# A Minibinder Against a Helical Face of Azobenzene Reductase

The surface covered by the binder lies along a helix near the C-terminus of azobenzene reductase from *Thorsellia*, where hydrophobic and aromatic side chains are interspersed with charged ones. All structures and outcomes described here are model predictions, and none has been measured experimentally.

Target sequence: MMVKPTLLIINGSYREGALSGILANNLGIHADAQFKIEHISVRTLDLPNFDYAHANHPSAERLKQLIVRADGILLISPEYHGCISGSLKNALDYLRFELTDKPLGVFATAGSAKSGGNAVNTLRNIGRSLQANVLNEQIYLSKSELEEGKYLTGNLLERYHAQLRQMLTVIHKNRLYAECYKSVNIAVVS

Starting binder, 64 residues: HISEEELEEEFEKVKKYFKELVKAYKNGENLEEYIKDIEKKVEGFSDVAIEVFEDLIKELKRLN

Backbone model:
Amino acid sequence: MMVKPTLLIINGSYREGALSGILANNLGIHADAQFKIEHISVRTLDLPNFDYAHANHPSAERLKQLIVRADGILLISPEYHGCISGSLKNALDYLRFELTDKPLGVFATAGSAKSGGNAVNTLRNIGRSLQANVLNEQIYLSKSELEEGKYLTGNLLERYHAQLRQMLTVIHKNRLYAECYKSVNIAVVS
Amino acid sequence: HISEEELEEEFEKVKKYFKELVKAYKNGENLEEYIKDIEKKVEGFSDVAIEVFEDLIKELKRLN
Repeated sequence: MMVKPTLLIINGSYREGALSGILANNLGIHADAQFKIEHISVRTLDLPNFDYAHANHPSAERLKQLIVRADGILLISPEYHGCISGSLKNALDYLRFELTDKPLGVFATAGSAKSGGNAVNTLRNIGRSLQANVLNEQIYLSKSELEEGKYLTGNLLERYHAQLRQMLTVIHKNRLYAECYKSVNIAVVS
Repeated sequence: HISEEELEEEFEKVKKYFKELVKAYKNGENLEEYIKDIEKKVEGFSDVAIEVFEDLIKELKRLN
């Protein structure tokens, strides 16, 4: 029997009350039957600008520990100037190999219904550079695409559920590989 | 259209079969008969489960 996987949701908005926070909350609500949900935001991390001198900053170590113990990761960013938030980029610059092989879902929020594609593309590029398993579904939205401005429903929710199924498949696959490779290593060493 | 529960069942079987194969490898037995038997048992499993099994076999053969 598999232990319930942990899903870490990283809100990349520094601003309180932002659409990305509303989305992060919805993503957690719709996944908590299948996952242990952990939330963190770039605002509460309070990371200094990345510098090798800050590599051991307590908030950087906290972020790394949360990522290492998570089975899957969701990254949410508002789209600022065709890119992700500076705060999220700064947090991600502290990482080295903590995301390796982890399934990663990417999300963006934007001011208009036709914006957000550039931010999700940037998140995918960063995720691949950090060796994450970036999931196929990418979701970006504006407030008008939420029911009553605050609830994930309809087609977007269906796409999110498809992403969660892919997430679970990758998590189970990763756990199976890990268990089987231990068996091979024991046979070789002994 | 495989359910999460069905995928977990397939993965548990792949894990069991691979552990038996590793035991045979450790005992110095000829693996090809075991591999053929397991291939029959996983016939009809999901593409994901078959992919994982094939990757594990490839890794085990690489140790030779």

The binder lays its first and third helices against this surface, which runs roughly from target Arg165 to Val184. Each variant is compared with the parent sequence, meaning the best design up to that point. Substitutions are always in the binder, and the contact partners named for them belong to the target.

## The Tyr177 contact and the start of helix 1

Changing aspartate 55 to serine probably costs affinity. In helix 3, Asp55 lies against target Tyr177 and hydrogen-bonds to it. Serine may be too short to do the same, although the variant yields no reliable binding geometry in which to check.

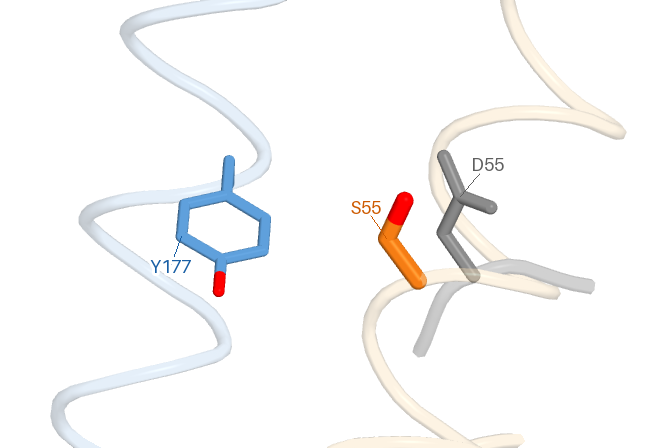
Aspartate 55 to serine beside target Tyr177, with the old side chain in gray, the new one in orange and target residues in blue. These views use one predicted model apiece and draw its polar contacts as dashes; the text counts only contacts that most of the models share.

Once glutamate 4 is changed to serine, the binder is expected to hold the target about as tightly as the parent sequence does. Glu4 rests on target His172, which serine only grazes, so the glutamate appears to contribute little.

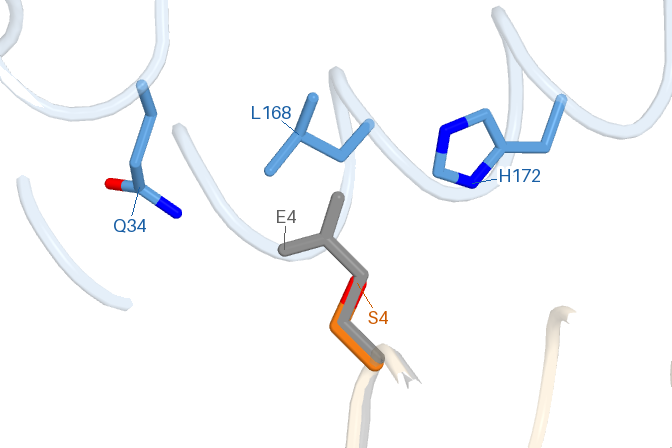
Glutamate 4 to serine, with target Gln34, Leu168 and His172.

The variant bearing glutamate 4 to lysine, phenylalanine 18 to isoleucine and glutamate 51 to methionine is predicted to engage the target less tightly. In the parent sequence, Glu4 meets target His172, Phe18 covers Cys180 and Val184, and Glu51 brushes Lys173. The variant cannot be placed with confidence, and no single substitution can be blamed.

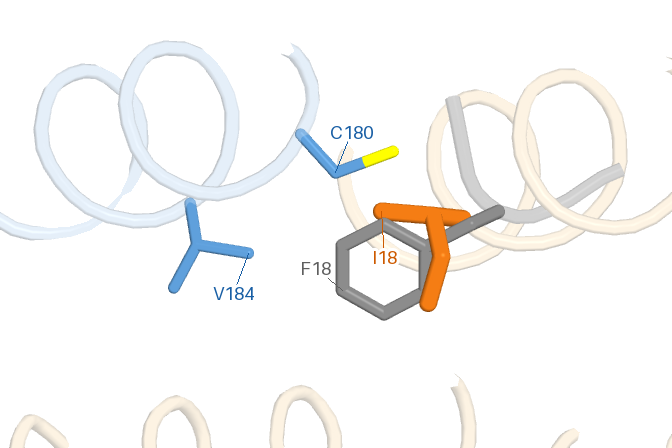
Phenylalanine 18 to isoleucine, with target Cys180 and Val184.

Glutamate 4 to leucine improves modelled binding and is carried forward. Leucine keeps the contact with target His172 and adds Leu168. Since serine makes no difference here, the benefit plausibly comes from added hydrophobic packing more than from removing the charge.

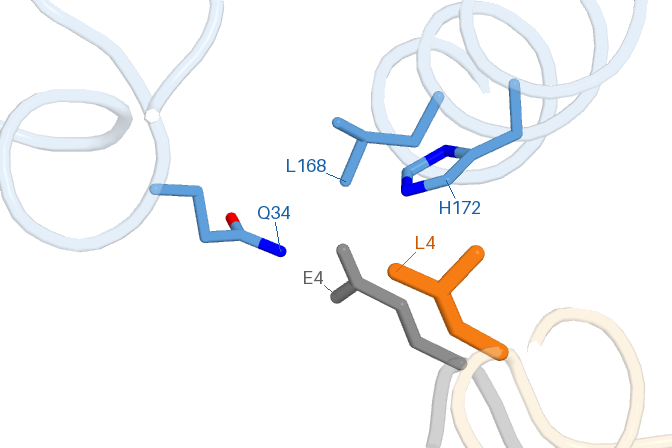
Glutamate 4 to leucine, with target Gln34, Leu168 and His172.

## Around Thr169 and His172

With valine 48 changed to aspartate, predicted binding rises, and this variant becomes the parent sequence. Val48, in helix 3, makes only glancing contact with target Thr169 and Lys173, whereas aspartate settles against Thr169. The binder also shifts: its His1 hydrogen-bonds to target Arg165, and its Leu4 leaves His172 and reaches Gln34. A carboxylate may suit this polar, positively charged neighbourhood, but its effect is hard to separate from the repositioning.

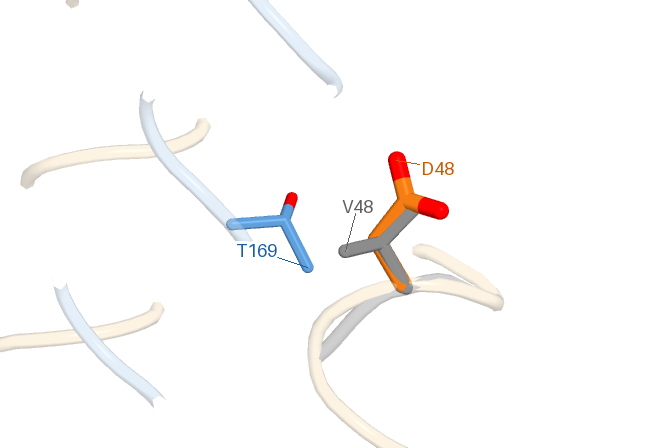
Valine 48 to aspartate near target Thr169, with the old binder laid onto the new pose.

Glutamate 8 to leucine probably lowers affinity. In this parent sequence, Glu8 of helix 1 hydrogen-bonds to target His172. Leucine instead lies against Gln34 and Leu168, and binder Asp48 loses Thr169. In this arrangement, the new packing apparently fails to repay those losses.

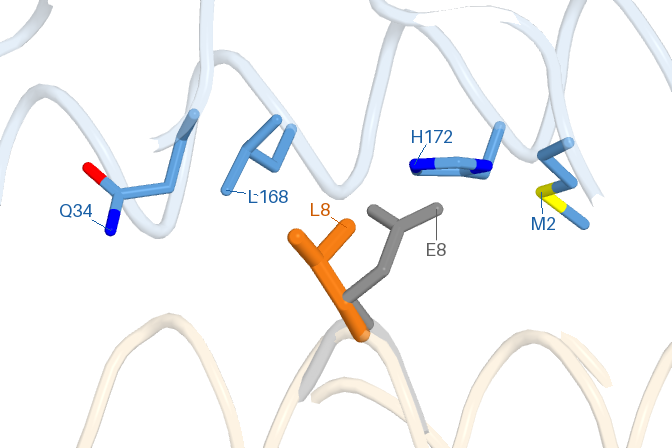
Glutamate 8 to leucine, with target Met2, Gln34, Leu168 and His172.

## The central patch and its far edge

Once phenylalanine 18 to tryptophan, glutamate 59 to proline and leucine 60 to alanine are introduced, the expected grip is far looser. Tryptophan retains the contact with target Cys180. Proline gives up Glu59's packing on Tyr177 and Tyr181 and its hydrogen bond to the latter, while alanine loses Leu60's light touch on Cys180 and Val184. Proline could well distort helix 3, consistent with binder Leu63 also leaving the target, but it is not tested alone.

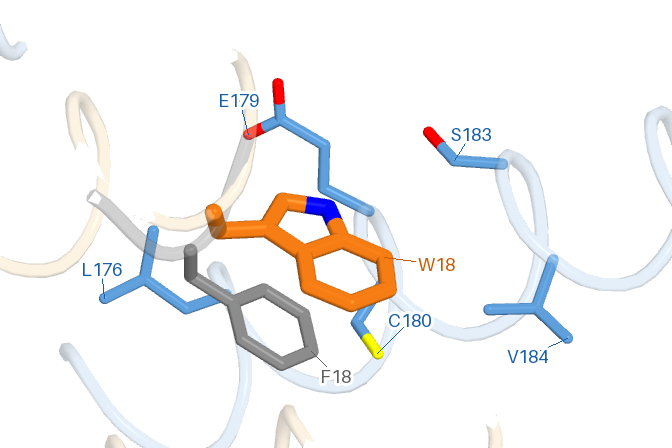
Phenylalanine 18 to tryptophan, with target Leu176, Glu179, Cys180, Ser183 and Val184.

The binder bearing phenylalanine 11 to tyrosine is predicted to bind less tightly. Phe11, in helix 1, sits on target Thr169 and His172, while tyrosine lies on His172, Lys173 and Leu176. The binder moves, and its His1 loses packing against target Arg165. The added hydroxyl may be awkward to accommodate in the previous arrangement.

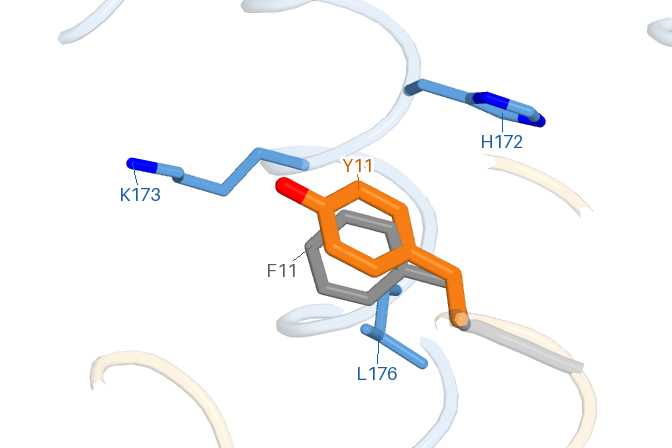
Phenylalanine 11 to tyrosine near target His172, Lys173 and Leu176, with the old binder laid onto the new pose.

Together, leucine 56 to methionine, leucine 60 to isoleucine and leucine 63 to isoleucine worsen modelled binding. Methionine loses Leu56's contacts with target Leu176 and Tyr177. Ile60 only skims Cys180, and Ile63 keeps Val184 but loses Tyr181. The hydrogen bonds from helix 3 to both target tyrosines also disappear. All three replacements are hydrophobic, which suggests that shape matters somewhere in this group.

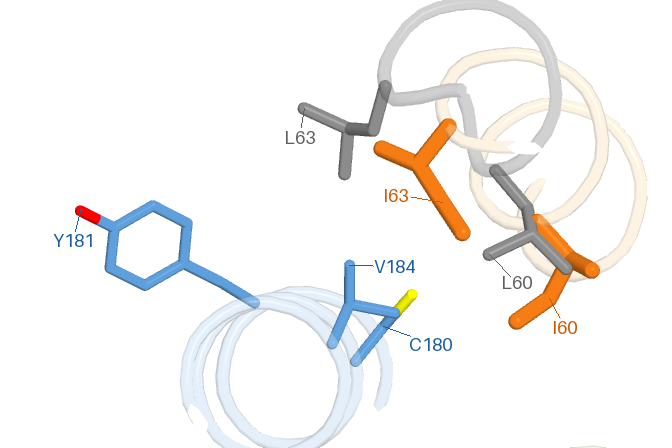
Leucine 63 to isoleucine and leucine 60 to isoleucine, with target Cys180, Tyr181 and Val184.

With isoleucine 2 to aspartate, phenylalanine 11 to serine and lysine 15 to leucine, predicted binding drops. Position 2 stays at the margin of target Arg165. Ser11 hydrogen-bonds to His172 and touches Leu176 as the binder shifts, and position 15 moves from Leu176 to Glu179 and Cys180. Losing the aromatic ring is a plausible cause, though the three effects cannot be separated.

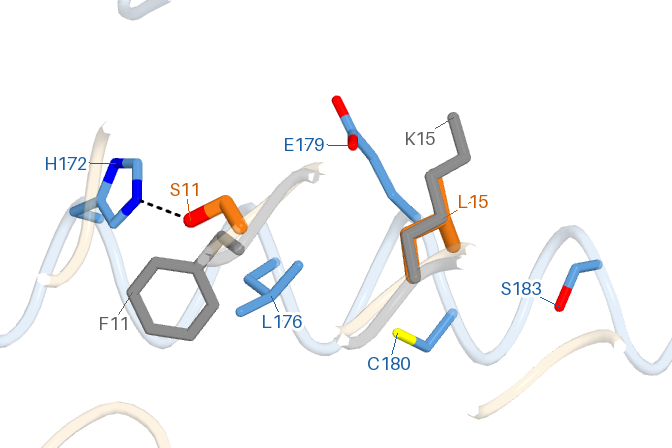
Lysine 15 to leucine and phenylalanine 11 to serine near target His172, Leu176, Glu179, Cys180 and Ser183, with the old binder laid onto the new pose.

Leucine 56 to aspartate probably weakens binding. Leu56 lies on target Leu176 and Tyr177, whereas aspartate meets Tyr177 and Cys180, and neighbouring binder Asp55 loses its backbone hydrogen bond to Tyr177. Placing a charge against this largely nonpolar patch is likely to be costly.

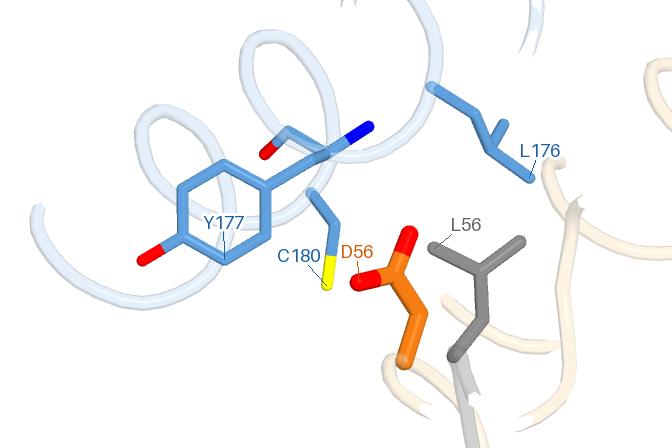
Leucine 56 to aspartate, with target Leu176, Tyr177 and Cys180.

## The binder's C-terminus and the flanks of helix 1

Once asparagine 64 is changed to serine, the expected grip is much the same, so asparagine stays. Neither side chain at this terminal position makes lasting contact with the target.

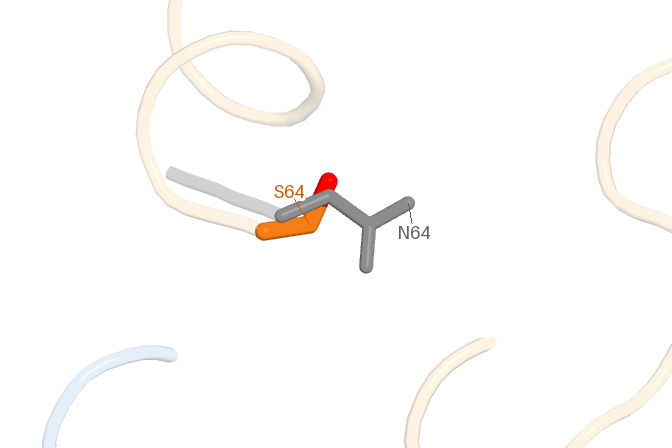
Asparagine 64 to serine, with no target residue close enough to be drawn.

The variant bearing glutamate 8 to leucine, isoleucine 38 to phenylalanine and leucine 63 to alanine is predicted to bind more tightly, and all three are carried forward. Leu8 packs against target His172 in place of the hydrogen bond. Position 38, in helix 2, remains off the interface, and alanine gives up Leu63's contacts with Tyr181 and Val184.

The binder shifts as well, bringing its Leu7 onto target Thr169 and its Phe11 onto Lys173 and Leu176, while its His1 leaves Arg165. Because Leu8 alone is predicted to be unfavourable, the gain seems to depend on one or both of the other substitutions, perhaps through this repositioning.

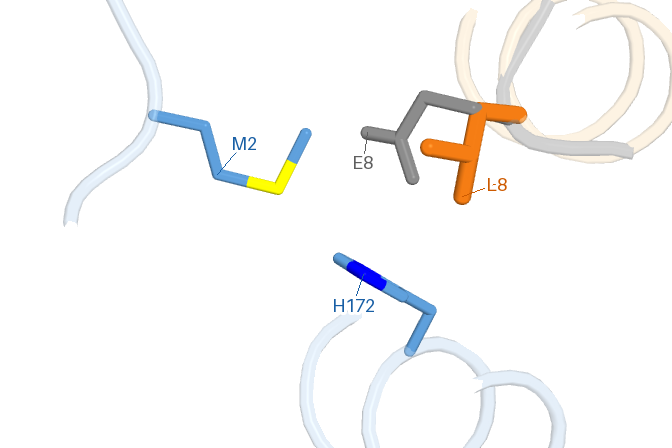
Glutamate 8 to leucine near target Met2 and His172, with the old binder laid onto the new pose.

Glutamate 9 to lysine leaves modelled binding essentially unchanged and is not retained. Neither residue engages the target, which probably explains why a charge reversal is tolerated at this position in helix 1.

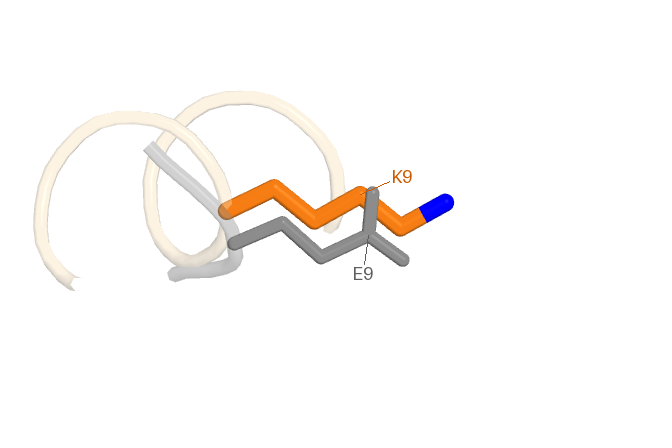
Glutamate 9 to lysine, with no target residue close enough to be drawn.

With lysine 19 changed to histidine, predicted binding holds steady, and the parent sequence is kept. Lys19 forms a salt bridge with target Glu179, while histidine merely brushes Ser183. The bridge seems dispensable, perhaps because it lies at the rim of the interface, where water weakens such interactions.

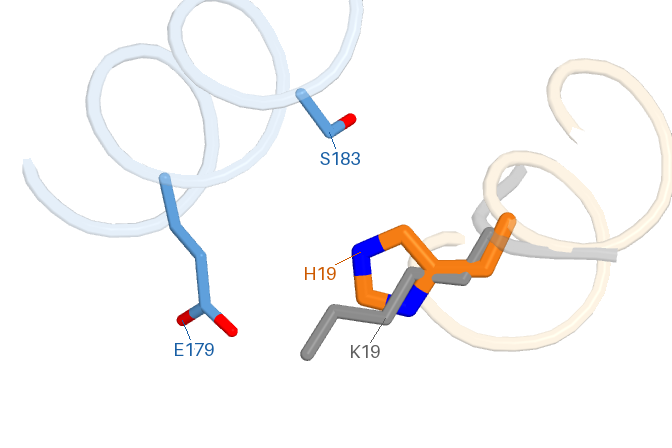
Lysine 19 to histidine, with target Glu179 and Ser183.

## Lys173 and the two ends of the site

Glutamate 51 to tyrosine probably brings a large loss of affinity. In the current parent sequence, binder Glu51 and Asp48 both form salt bridges with target Lys173. Tyrosine finds no stable partner, and the Asp48 bridge is lost too. The two carboxylates, a helical turn apart, appear to hold the lysine cooperatively.

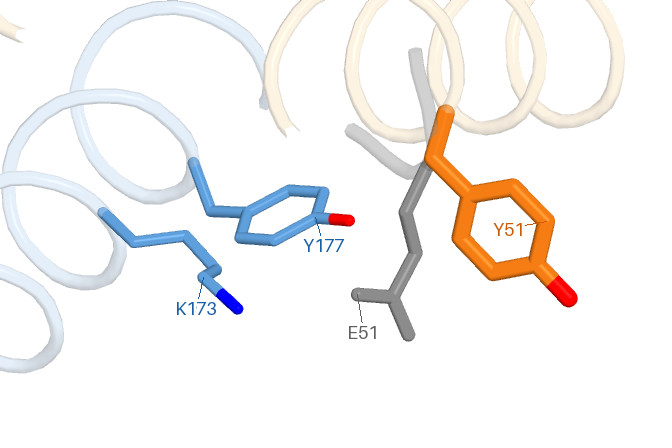
Glutamate 51 to tyrosine, with target Lys173 and Tyr177.

Once arginine 62 is changed to phenylalanine, the binder is expected to hold about as tightly as before, and arginine is kept. Neither side chain maintains contact with the target from the end of helix 3, so the ring seems to have nothing to pack against.

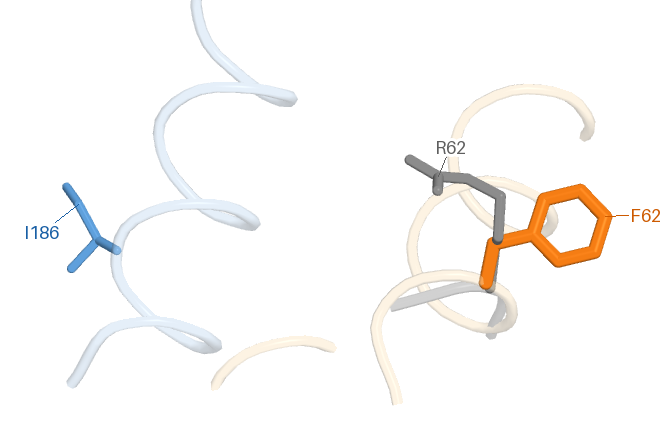
Arginine 62 to phenylalanine, with target Ile186.

The binder bearing leucine 7 to tryptophan is predicted to engage the target far less tightly. Both residues lie against target Thr169, but with tryptophan, binder Ile2 loses its backbone hydrogen bond to Arg165 and binder Leu4 loses Arg165 and Leu168. The bulky indole probably props the start of helix 1 away from the surface.

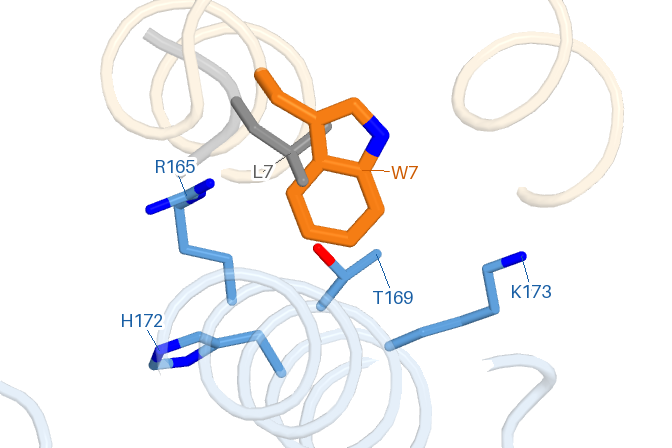
Leucine 7 to tryptophan, with target Arg165, Thr169, His172 and Lys173.

## The resulting complex

The best design combines glutamate 4 to leucine, glutamate 8 to leucine, isoleucine 38 to phenylalanine, valine 48 to aspartate and leucine 63 to alanine. It is predicted to bind far better than the starting design, and its interface is modelled with confidence.

Final binder: HISLEELLEEFEKVKKYFKELVKAYKNGENLEEYIKDFEKKVEGFSDDAIEVFEDLIKELKRAN

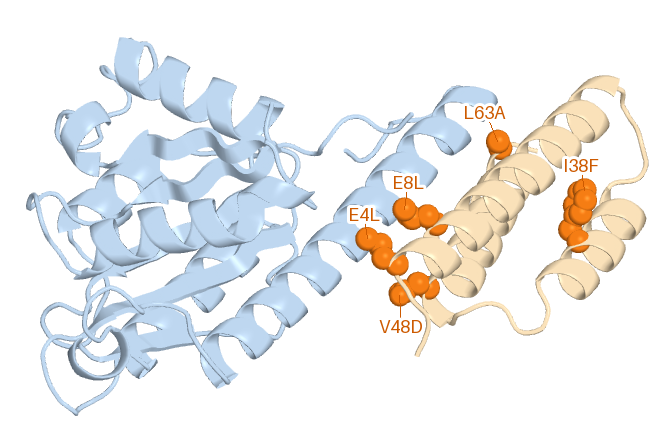
The whole final complex, with the target in pale blue, the binder in pale orange and the side chains that differ from the start as orange spheres.

## What the target asks of a binder

Along helix 1, the predictions favour hydrophobic side chains of fitting size: Leu4 against target Arg165 and Leu168, Leu7 against Thr169, and Phe11 across His172, Lys173 and Leu176. Leu8 on target His172 is favoured only alongside its accompanying substitutions. Binder Phe18 covers target Cys180 and Val184, although its importance is never isolated.

Along helix 3, they favour acidic residues at positions 48 and 51 beside target Lys173, an aspartate at 55 to hydrogen-bond with Tyr177, and a leucine at 56 against Cys180 and Tyr181. Binder positions 9, 19, 62 and 64 tolerate the substitutions tried.

The predictions argue against tryptophan at binder position 7, tyrosine at 11 or 51, serine at 55, aspartate at 56 and, less certainly, proline within helix 3. They also suggest judging each substitution across the whole interface, since a side chain can keep its own contact while its neighbours lose theirs.